# Mutating a nanobody against a Synechococcus filamentous hemagglutinin N-terminal domain-containing protein

Target sequence: MHAQVVGSSGARNLSTQVGGTSSDAVITGGTQRGNKLFHSFSRFDIAPGSSAVFDGSGTNGVGMIFGRIETGPSKLAGPLGGRNWGGASPALMLMNPFGF

Starting nanobody, numbered sequentially along the chain: QVQLVESGGGLVQVGGSLRLSCVVSGSIFEFYWMGWYRQAPGKRREMVADIFPFDLTFYAGSVKGRFTISRDNAKKTSYLQMNNVKPEDTGVYYCRLEQFRIYWGQGTQVTVSS

The predicted pose of the binder on its target:
């Protein structure tokens, strides 16, 4: 089972980085403006038995995370969360105009 | 209920300038992405420019340095300033708003003549 989380490239690259394993995606990087952190993905799918986490290592003062999915619908059939936010609990807003 | 209305299209000479406007009406969420796309006859609609919240801007390589996207959040309006236009800039320009859905305007024709 796979997490299919792919950061955008080209003109809309927000420095979103995706690591981890094929089953357990780890999202880092992004573009921060004030307390808001922006990510852009070409694909964002989580199969059953897979997961994705937004990792806050290397950030400071994030209160809200925006994630934009730009090419197709998403299926979120596994856990999605965060880690390493230093006791903060930033809100996460994923926006996919193609649907979930 | 959300509507996008473009204006400012028309005829422009090679090397000239044109400013497109797009006004959003209706209820929208506080954070939204606006952009301009264009379509020449027989071609796919292509991205020209995007403006993200907090004025993060992105451009197609073919227009970088010549076109500038901006927005006025109080007027819910996006602008595309087209400078030093070329024949390949001819096409229908569509305003695009993205949040939980994608909304498109009806398009405005830009024709670059020599």
């Amino acid at each position: 089972m796979h997490a299919q989380v792919v950061g955008s490239s080209g003109a809309r690259n927000l420095s979103t980085q995706v690591g981890g394993t094929s089953s357990d995606a780890v999202i880092t990087g992004g573009t921060q403006r004030g307390n808001k952190l922006f990510h852009s993905f070409s694909r964002f799918d989580i199969a059953p038995g897979s997961s994705a986490v937004f990792d806050g290592s290397g950030t400071n003062g994030v209160g809200m995370i925006f994630g934009r999915i730009e090419t197709g619908p998403s299926k979120l059939a596994g856990p999605l969360g965060g880690r390493n936010w230093g006791g903060a609990s930033p809100a996460l807003m994923l926006m996919n105009p193609f649907g979930f | 209920q959300v509507q996008l209305v473009e204006s400012g299209g028309g005829l422009v000479q090679v090397g000239g300038s044109l400013r497109l406007s797009c006004v959003v009406s209706g209820s929208i969420f506080e954070f939204y992405w606006m952009g301009w796309y264009r379509q020449a006859p027989g071609k796919r609609r292509e991205m020209v420019a995007d403006i993200f919240p907090f004025d993060l801007t992105f451009y197609a390589g073919s227009v970088k340095g010549r076109f500038t996207i901006s927005r006025d959040n109080a007027k819910k309006t996006s602008y595309l300033q087209m400078n030093n236009v070329k024949p390949e800039d001819t096409g229908v320009y569509y305003c695009r708003l993205e949040q939980f859905r994608i909304y498109w305007g009806q398009g405005t024709q830009v024709t670059v003549s020599s």

All structures and binding outcomes here are computed predictions rather than measurements.

## F31->L, D50->E, E98->L and F100->L

Q: In the starting design, our baseline, F31 rests against target K36 and F66, and F100 against M95. Binder D50 forms a salt bridge with target R12, while E98 pairs with R68 and contacts P97. Do these mutations tighten or loosen binding?

A: They loosen it, by the look of the prediction. The variant has no reliable placement on the target. Losing aromatic rings and a salt bridge could be costly, but we cannot single out a cause.

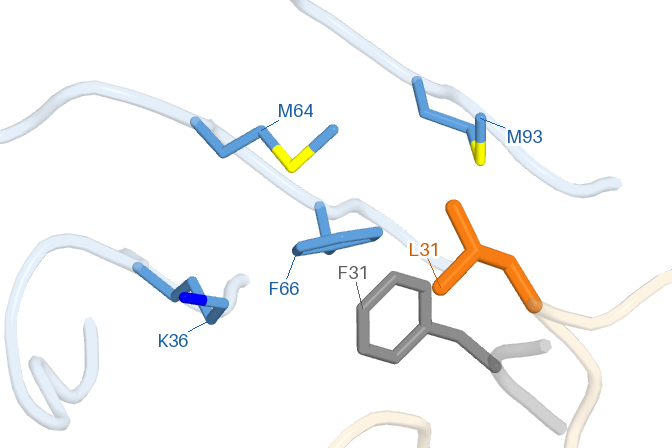
F31->L near target K36, M64, F66 and M93, with the old side chain gray, the new one orange and target residues blue. The close-ups each come from a single predicted structure, whose polar contacts are dashed; only those that persist from model to model count as bonds in the text.

## W33->G, F52->L, F58->Y and E98->R

Q: Binder W33 lies against target R68 and M95, F52 against L14 and R68, and F58 against A11, R12 and L14. Binder E98 pairs with R68. Would you keep this variant or drop it?

A: Drop it; predicted binding suffers badly, and no convincing complex emerges. One plausible reading is that target R68 loses its aromatic neighbors and faces a positive charge where it had a negative partner.

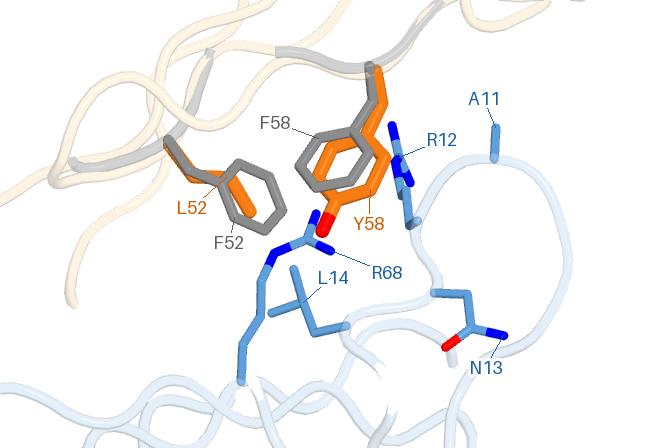
F58->Y and F52->L, laid onto the baseline pose, near target A11, R12, L14 and R68.

## F58->L

Q: Here only F58 changes, the CDR2 residue covering target loop residues A11, R12 and L14. Is the nanobody a worse binder than the baseline?

A: No, it is predicted to bind far better, and becomes the baseline. L58 still contacts target R12 and L14, while framework M47 now reaches A11. Binder D50 adds a salt bridge to R68, and F31 trades K36 for M93, though some other contacts lapse. A trimmer hydrophobic side chain may let the surfaces settle together more comfortably.

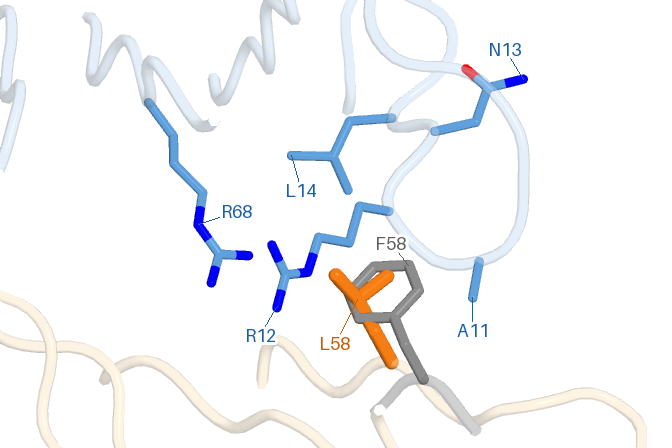
F58->L near target A11, R12, L14 and R68.

## E98->L

Q: E98, in CDR3, pairs with target R68 and touches P97. Should E98->L go into the affinity-maturation round?

A: No; it is predicted to undermine binding severely, leaving no dependable binding position. Leucine cannot balance the arginine's charge, so the salt bridge probably matters. That fits both earlier variants that replaced E98.

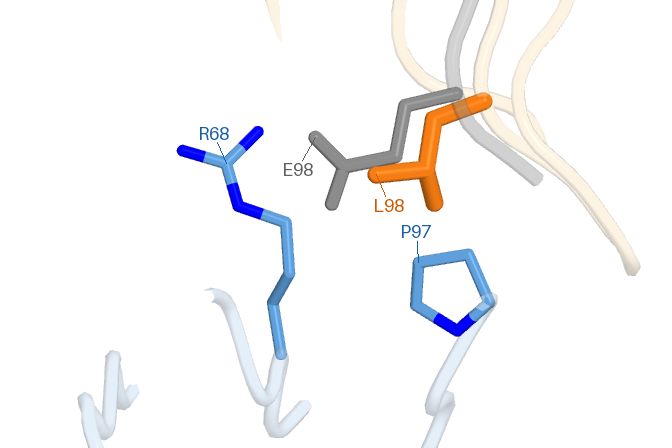
E98->L near target R68 and P97.

## F29->G, F31->I, P53->L and I102->F

Q: Binder F29 contacts target M93, F31 contacts F66 and M93, P53 grazes F38, and I102 lies against P97 and F98. With these mutations, is binding tightened or loosened?

A: Greatly loosened, in the prediction. F102 keeps the old contacts, but G29, I31 and L53 find no lasting partners, and binder F54 leaves target K36, F38 and F66. New contacts from binder Y32 and D55 apparently cannot replace so much hydrophobic packing.

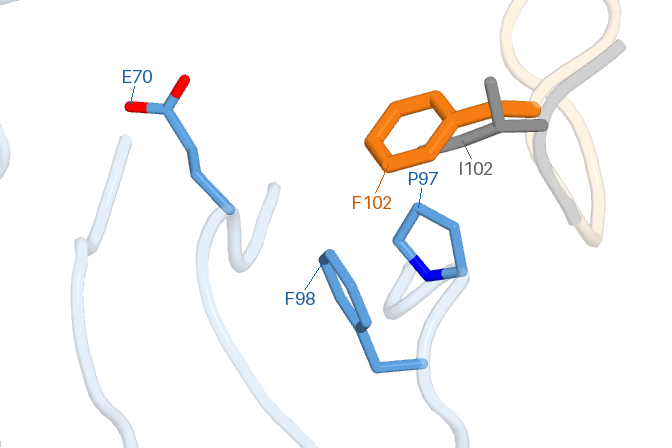
I102->F near target E70, P97 and F98.

## L58->S

Q: Binder L58 sits against target R12 and L14. Would you keep a serine here or drop it?

A: Drop it; modelled binding falls sharply. S58 only brushes target A11, and binder D50 loses its bridge to R68. Smaller is not always better: serine is probably too short and polar to cover this loop.

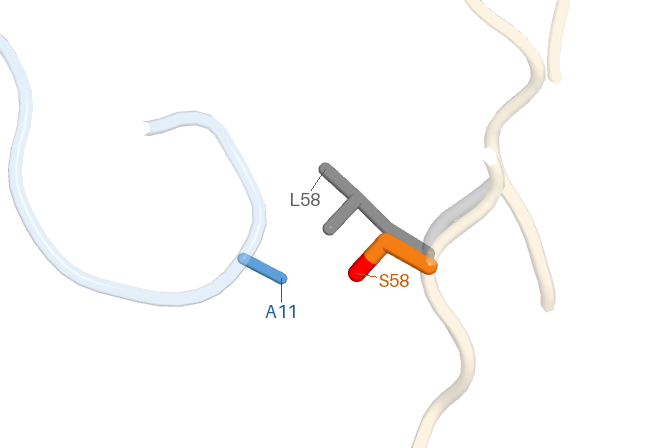
L58->S near target A11, with the old binder laid onto the new pose.

## F29->G, E30->D, F31->L and L58->D

Q: Binder F29 and F31 share target M93, with F31 also on F66. E30 has no regular partner, and L58 contacts target R12 and L14. Is this a worse binder than the baseline?

A: Yes, far worse by prediction, with no trustworthy placement. Aspartate near target R12 might sound attractive, but the variant gives up hydrophobic surface in both CDR1 and CDR2, which may outweigh any attraction.

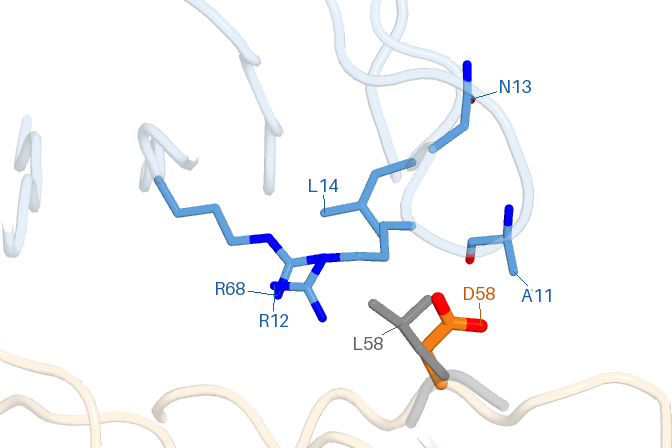
L58->D near target A11, R12, L14 and R68.

## F54->T

Q: F54, in CDR2, lies across target strand residues K36, F38 and F66. Should F54->T go forward to affinity maturation?

A: No; it is expected to weaken binding greatly. T54 touches target R33 and F38 but misses K36 and F66, and binder F52 also loses F66. This aromatic patch seems to need more nonpolar cover than threonine supplies.

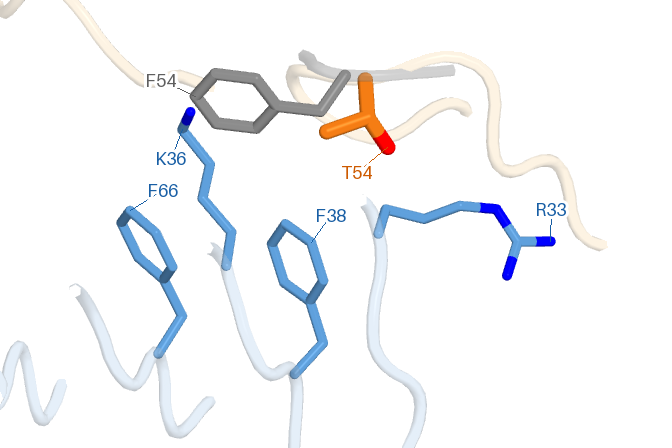
F54->T near target R33, K36, F38 and F66.

## L58->M, R96->W, F100->Y and I102->S

Q: Binder L58 contacts target R12 and L14, and R96 sits close to the like charges of R12 and R68. Binder F100 skims N96 and P97, while I102 rests on P97 and F98. Does binding tighten or loosen?

A: It loosens considerably in the model, and the nanobody shifts position. M58 adds target S40 and W96 reaches P97, but Y100 drifts away and S102 only grazes N96 and P97. Binder Y37 loses its hydrogen bond to R12, and W33 leaves R68. Any relief from charge repulsion is apparently outweighed.

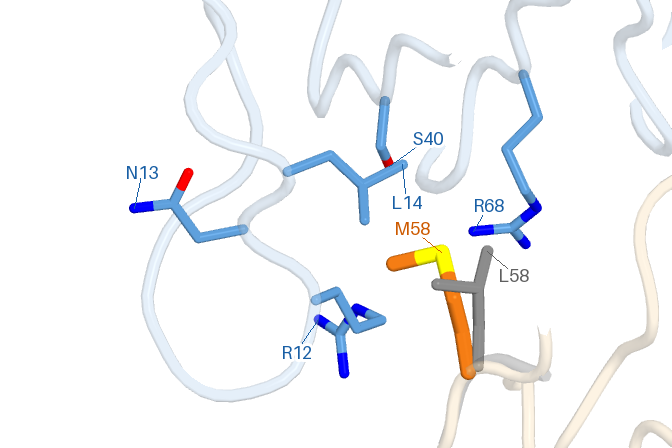
L58->M near target R12, L14, S40 and R68, with the old binder laid onto the new pose.

## D55->L

Q: D55, in CDR2, makes only glancing contact with target R33. Would you keep D55->L or drop it?

A: Either way; predicted binding hardly shifts, so the baseline retains D55. Leucine meets R33 just as lightly, suggesting that this side chain contributes little.

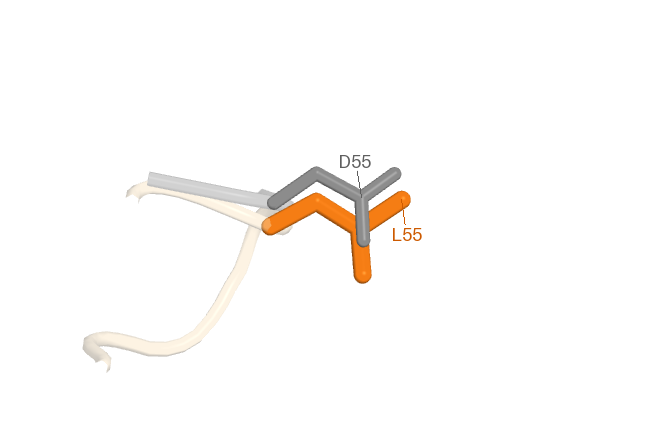
D55->L, with no target residue close enough to be drawn.

## D50->E

Q: Binder D50 forms salt bridges with target R12 and R68. Does D50->E make a worse binder than the baseline?

A: No, it is predicted to bind better, and E50 joins L58 in the baseline. The salt bridges have the same partners, so the contacts alone do not explain the gain. Glutamate's extra methylene may allow better geometry. This mutation also appeared in our first variant, a reminder that a group's outcome says little about each member.

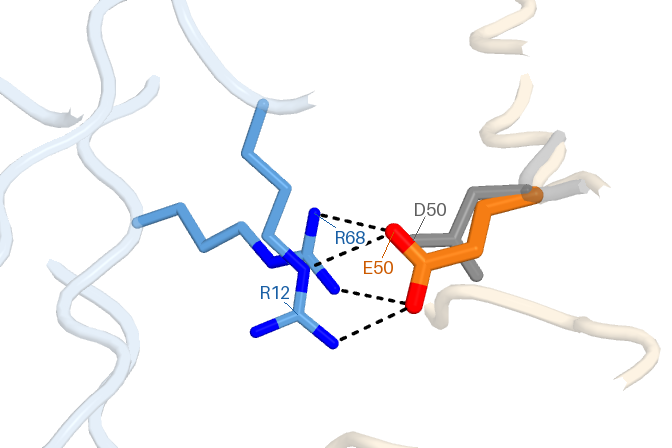
D50->E near target R12 and R68.

## F31->N, E50->D, P53->L and L58->D

Q: Binder F31 contacts target F66 and M93, E50 bridges R12 and R68, P53 grazes F38, and L58 leans on R12. Should this set enter affinity maturation?

A: No; computed binding drops steeply, and the model cannot place the nanobody with confidence. Reversing D50->E probably costs something, as may putting polar groups at hydrophobic positions 31 and 58.

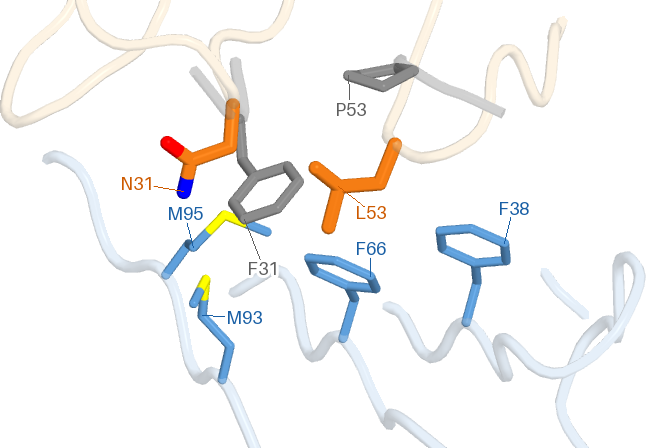
F31->N and P53->L, laid onto the baseline pose, near target F38, F66, M93 and M95.

## L58->I

Q: Binder L58 rests against target R12. With its isomer isoleucine, is binding tightened or loosened?

A: Loosened, according to the prediction. I58 still touches R12, so the contacts offer no explanation. Isoleucine branches closer to the backbone, which may fit this spot less well.

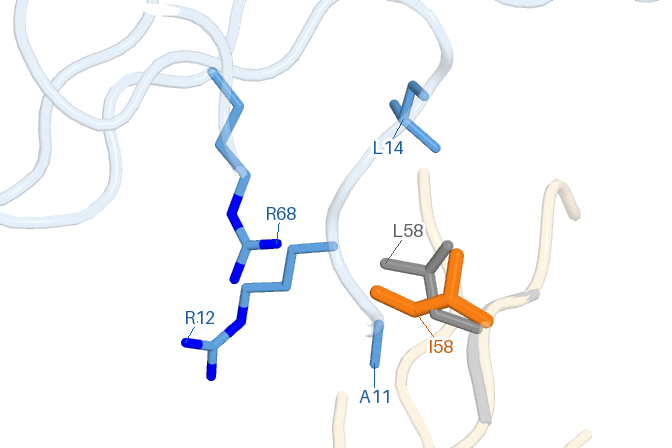
L58->I near target A11, R12, L14 and R68.

## F54->D

Q: Binder F54 covers target K36, F38 and F66. Would you keep an aspartate here or drop it?

A: Drop it; predicted binding suffers heavily. D54 forms a salt bridge with K36 but abandons F38 and F66, and binder F52 loses F66 and M95. As with threonine, the likely cost is lost cover on the aromatic patch.

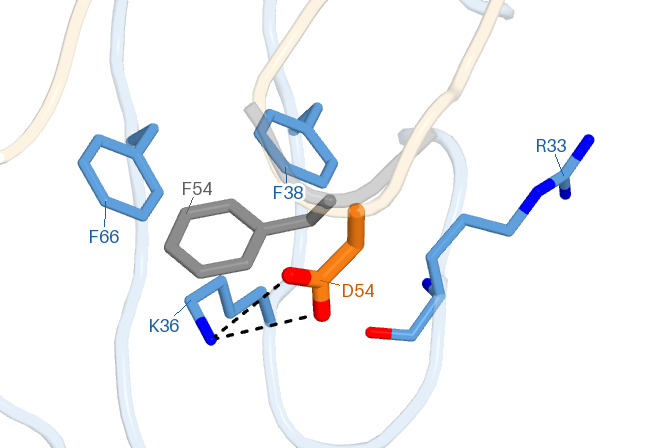
F54->D near target R33, K36, F38 and F66.

## F29->L

Q: F29, in CDR1, contacts target M93. Is the nanobody a worse binder after F29->L?

A: Yes, it is expected to bind far worse. L29 has no persistent target contact, and binder F52 slips off F66 and M95. The ring may help seat the neighboring loops, beyond simply touching M93.

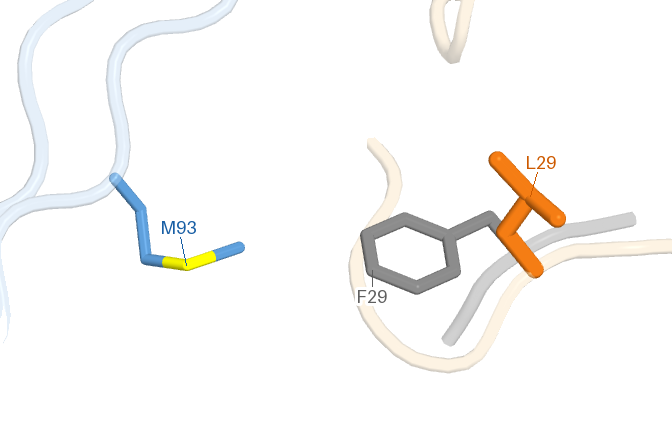
F29->L near target M93.

## P53->I, F54->D, Y59->F and F100->N

Q: Binder P53 grazes target F38, and F54 covers K36, F38 and F66. Binder Y59 brushes A11, and F100 skims N96 and P97. Should these mutations go into affinity maturation?

A: Yes; together they boost predicted binding and become the baseline. I53 now covers target K36, F38 and F66. D54 forms a salt bridge with K36, and both D54 and D55 make backbone hydrogen bonds with R33. F59 and N100 remain peripheral, and binder F29 loses M93.

F54->D alone was unfavorable, so its companions matter. Plausibly, I53 takes over the hydrophobic role and frees position 54 to pair with the lysine, though no variant isolates P53->I.

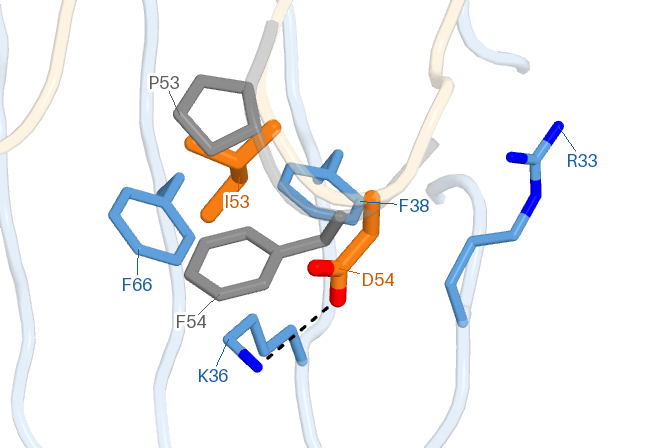
F54->D and P53->I near target R33, K36, F38 and F66.

## The resulting design

The best design carries D50->E, P53->I, F54->D, F58->L, Y59->F and F100->N. It has a confidently modelled interface and is predicted to bind far better than the starting nanobody.

Final sequence: QVQLVESGGGLVQVGGSLRLSCVVSGSIFEFYWMGWYRQAPGKRREMVAEIFIDDLTLFAGSVKGRFTISRDNAKKTSYLQMNNVKPEDTGVYYCRLEQNRIYWGQGTQVTVSS

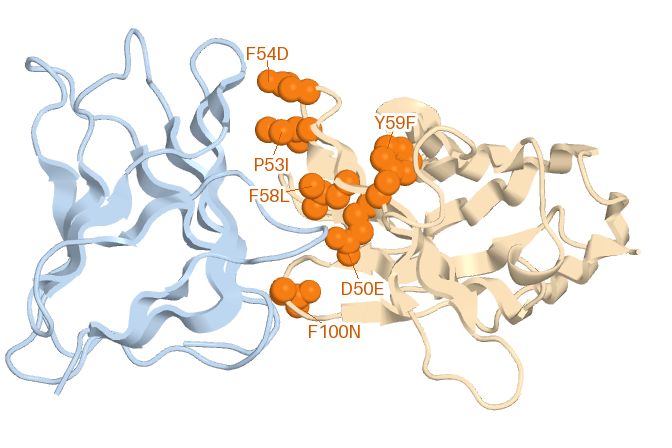
The final complex, with the target pale blue, the binder pale orange and side chains that differ from the start as orange spheres.

## What this target wants

The predictions favor acidic partners for the target's arginines: binder E50 for R12 and R68, and E98 for R68. Binder Y37 also hydrogen-bonds to R12, and W33 rests against R68. At binder position 58, leucine is favored over phenylalanine, isoleucine and serine.

They also favor hydrophobic cover for target F38, F66, M93 and M95, supplied by binder F31, F52 and I53, with I102 against target P97 and F98. Several of these were changed only in groups, so their individual importance is uncertain.

The predictions argue against removing the charge at binder position 98, replacing F29 with leucine, or making position 54 small and polar without another hydrophobic residue to take its place. A salt bridge to target K36 appears worthwhile only while the neighboring aromatic patch stays covered.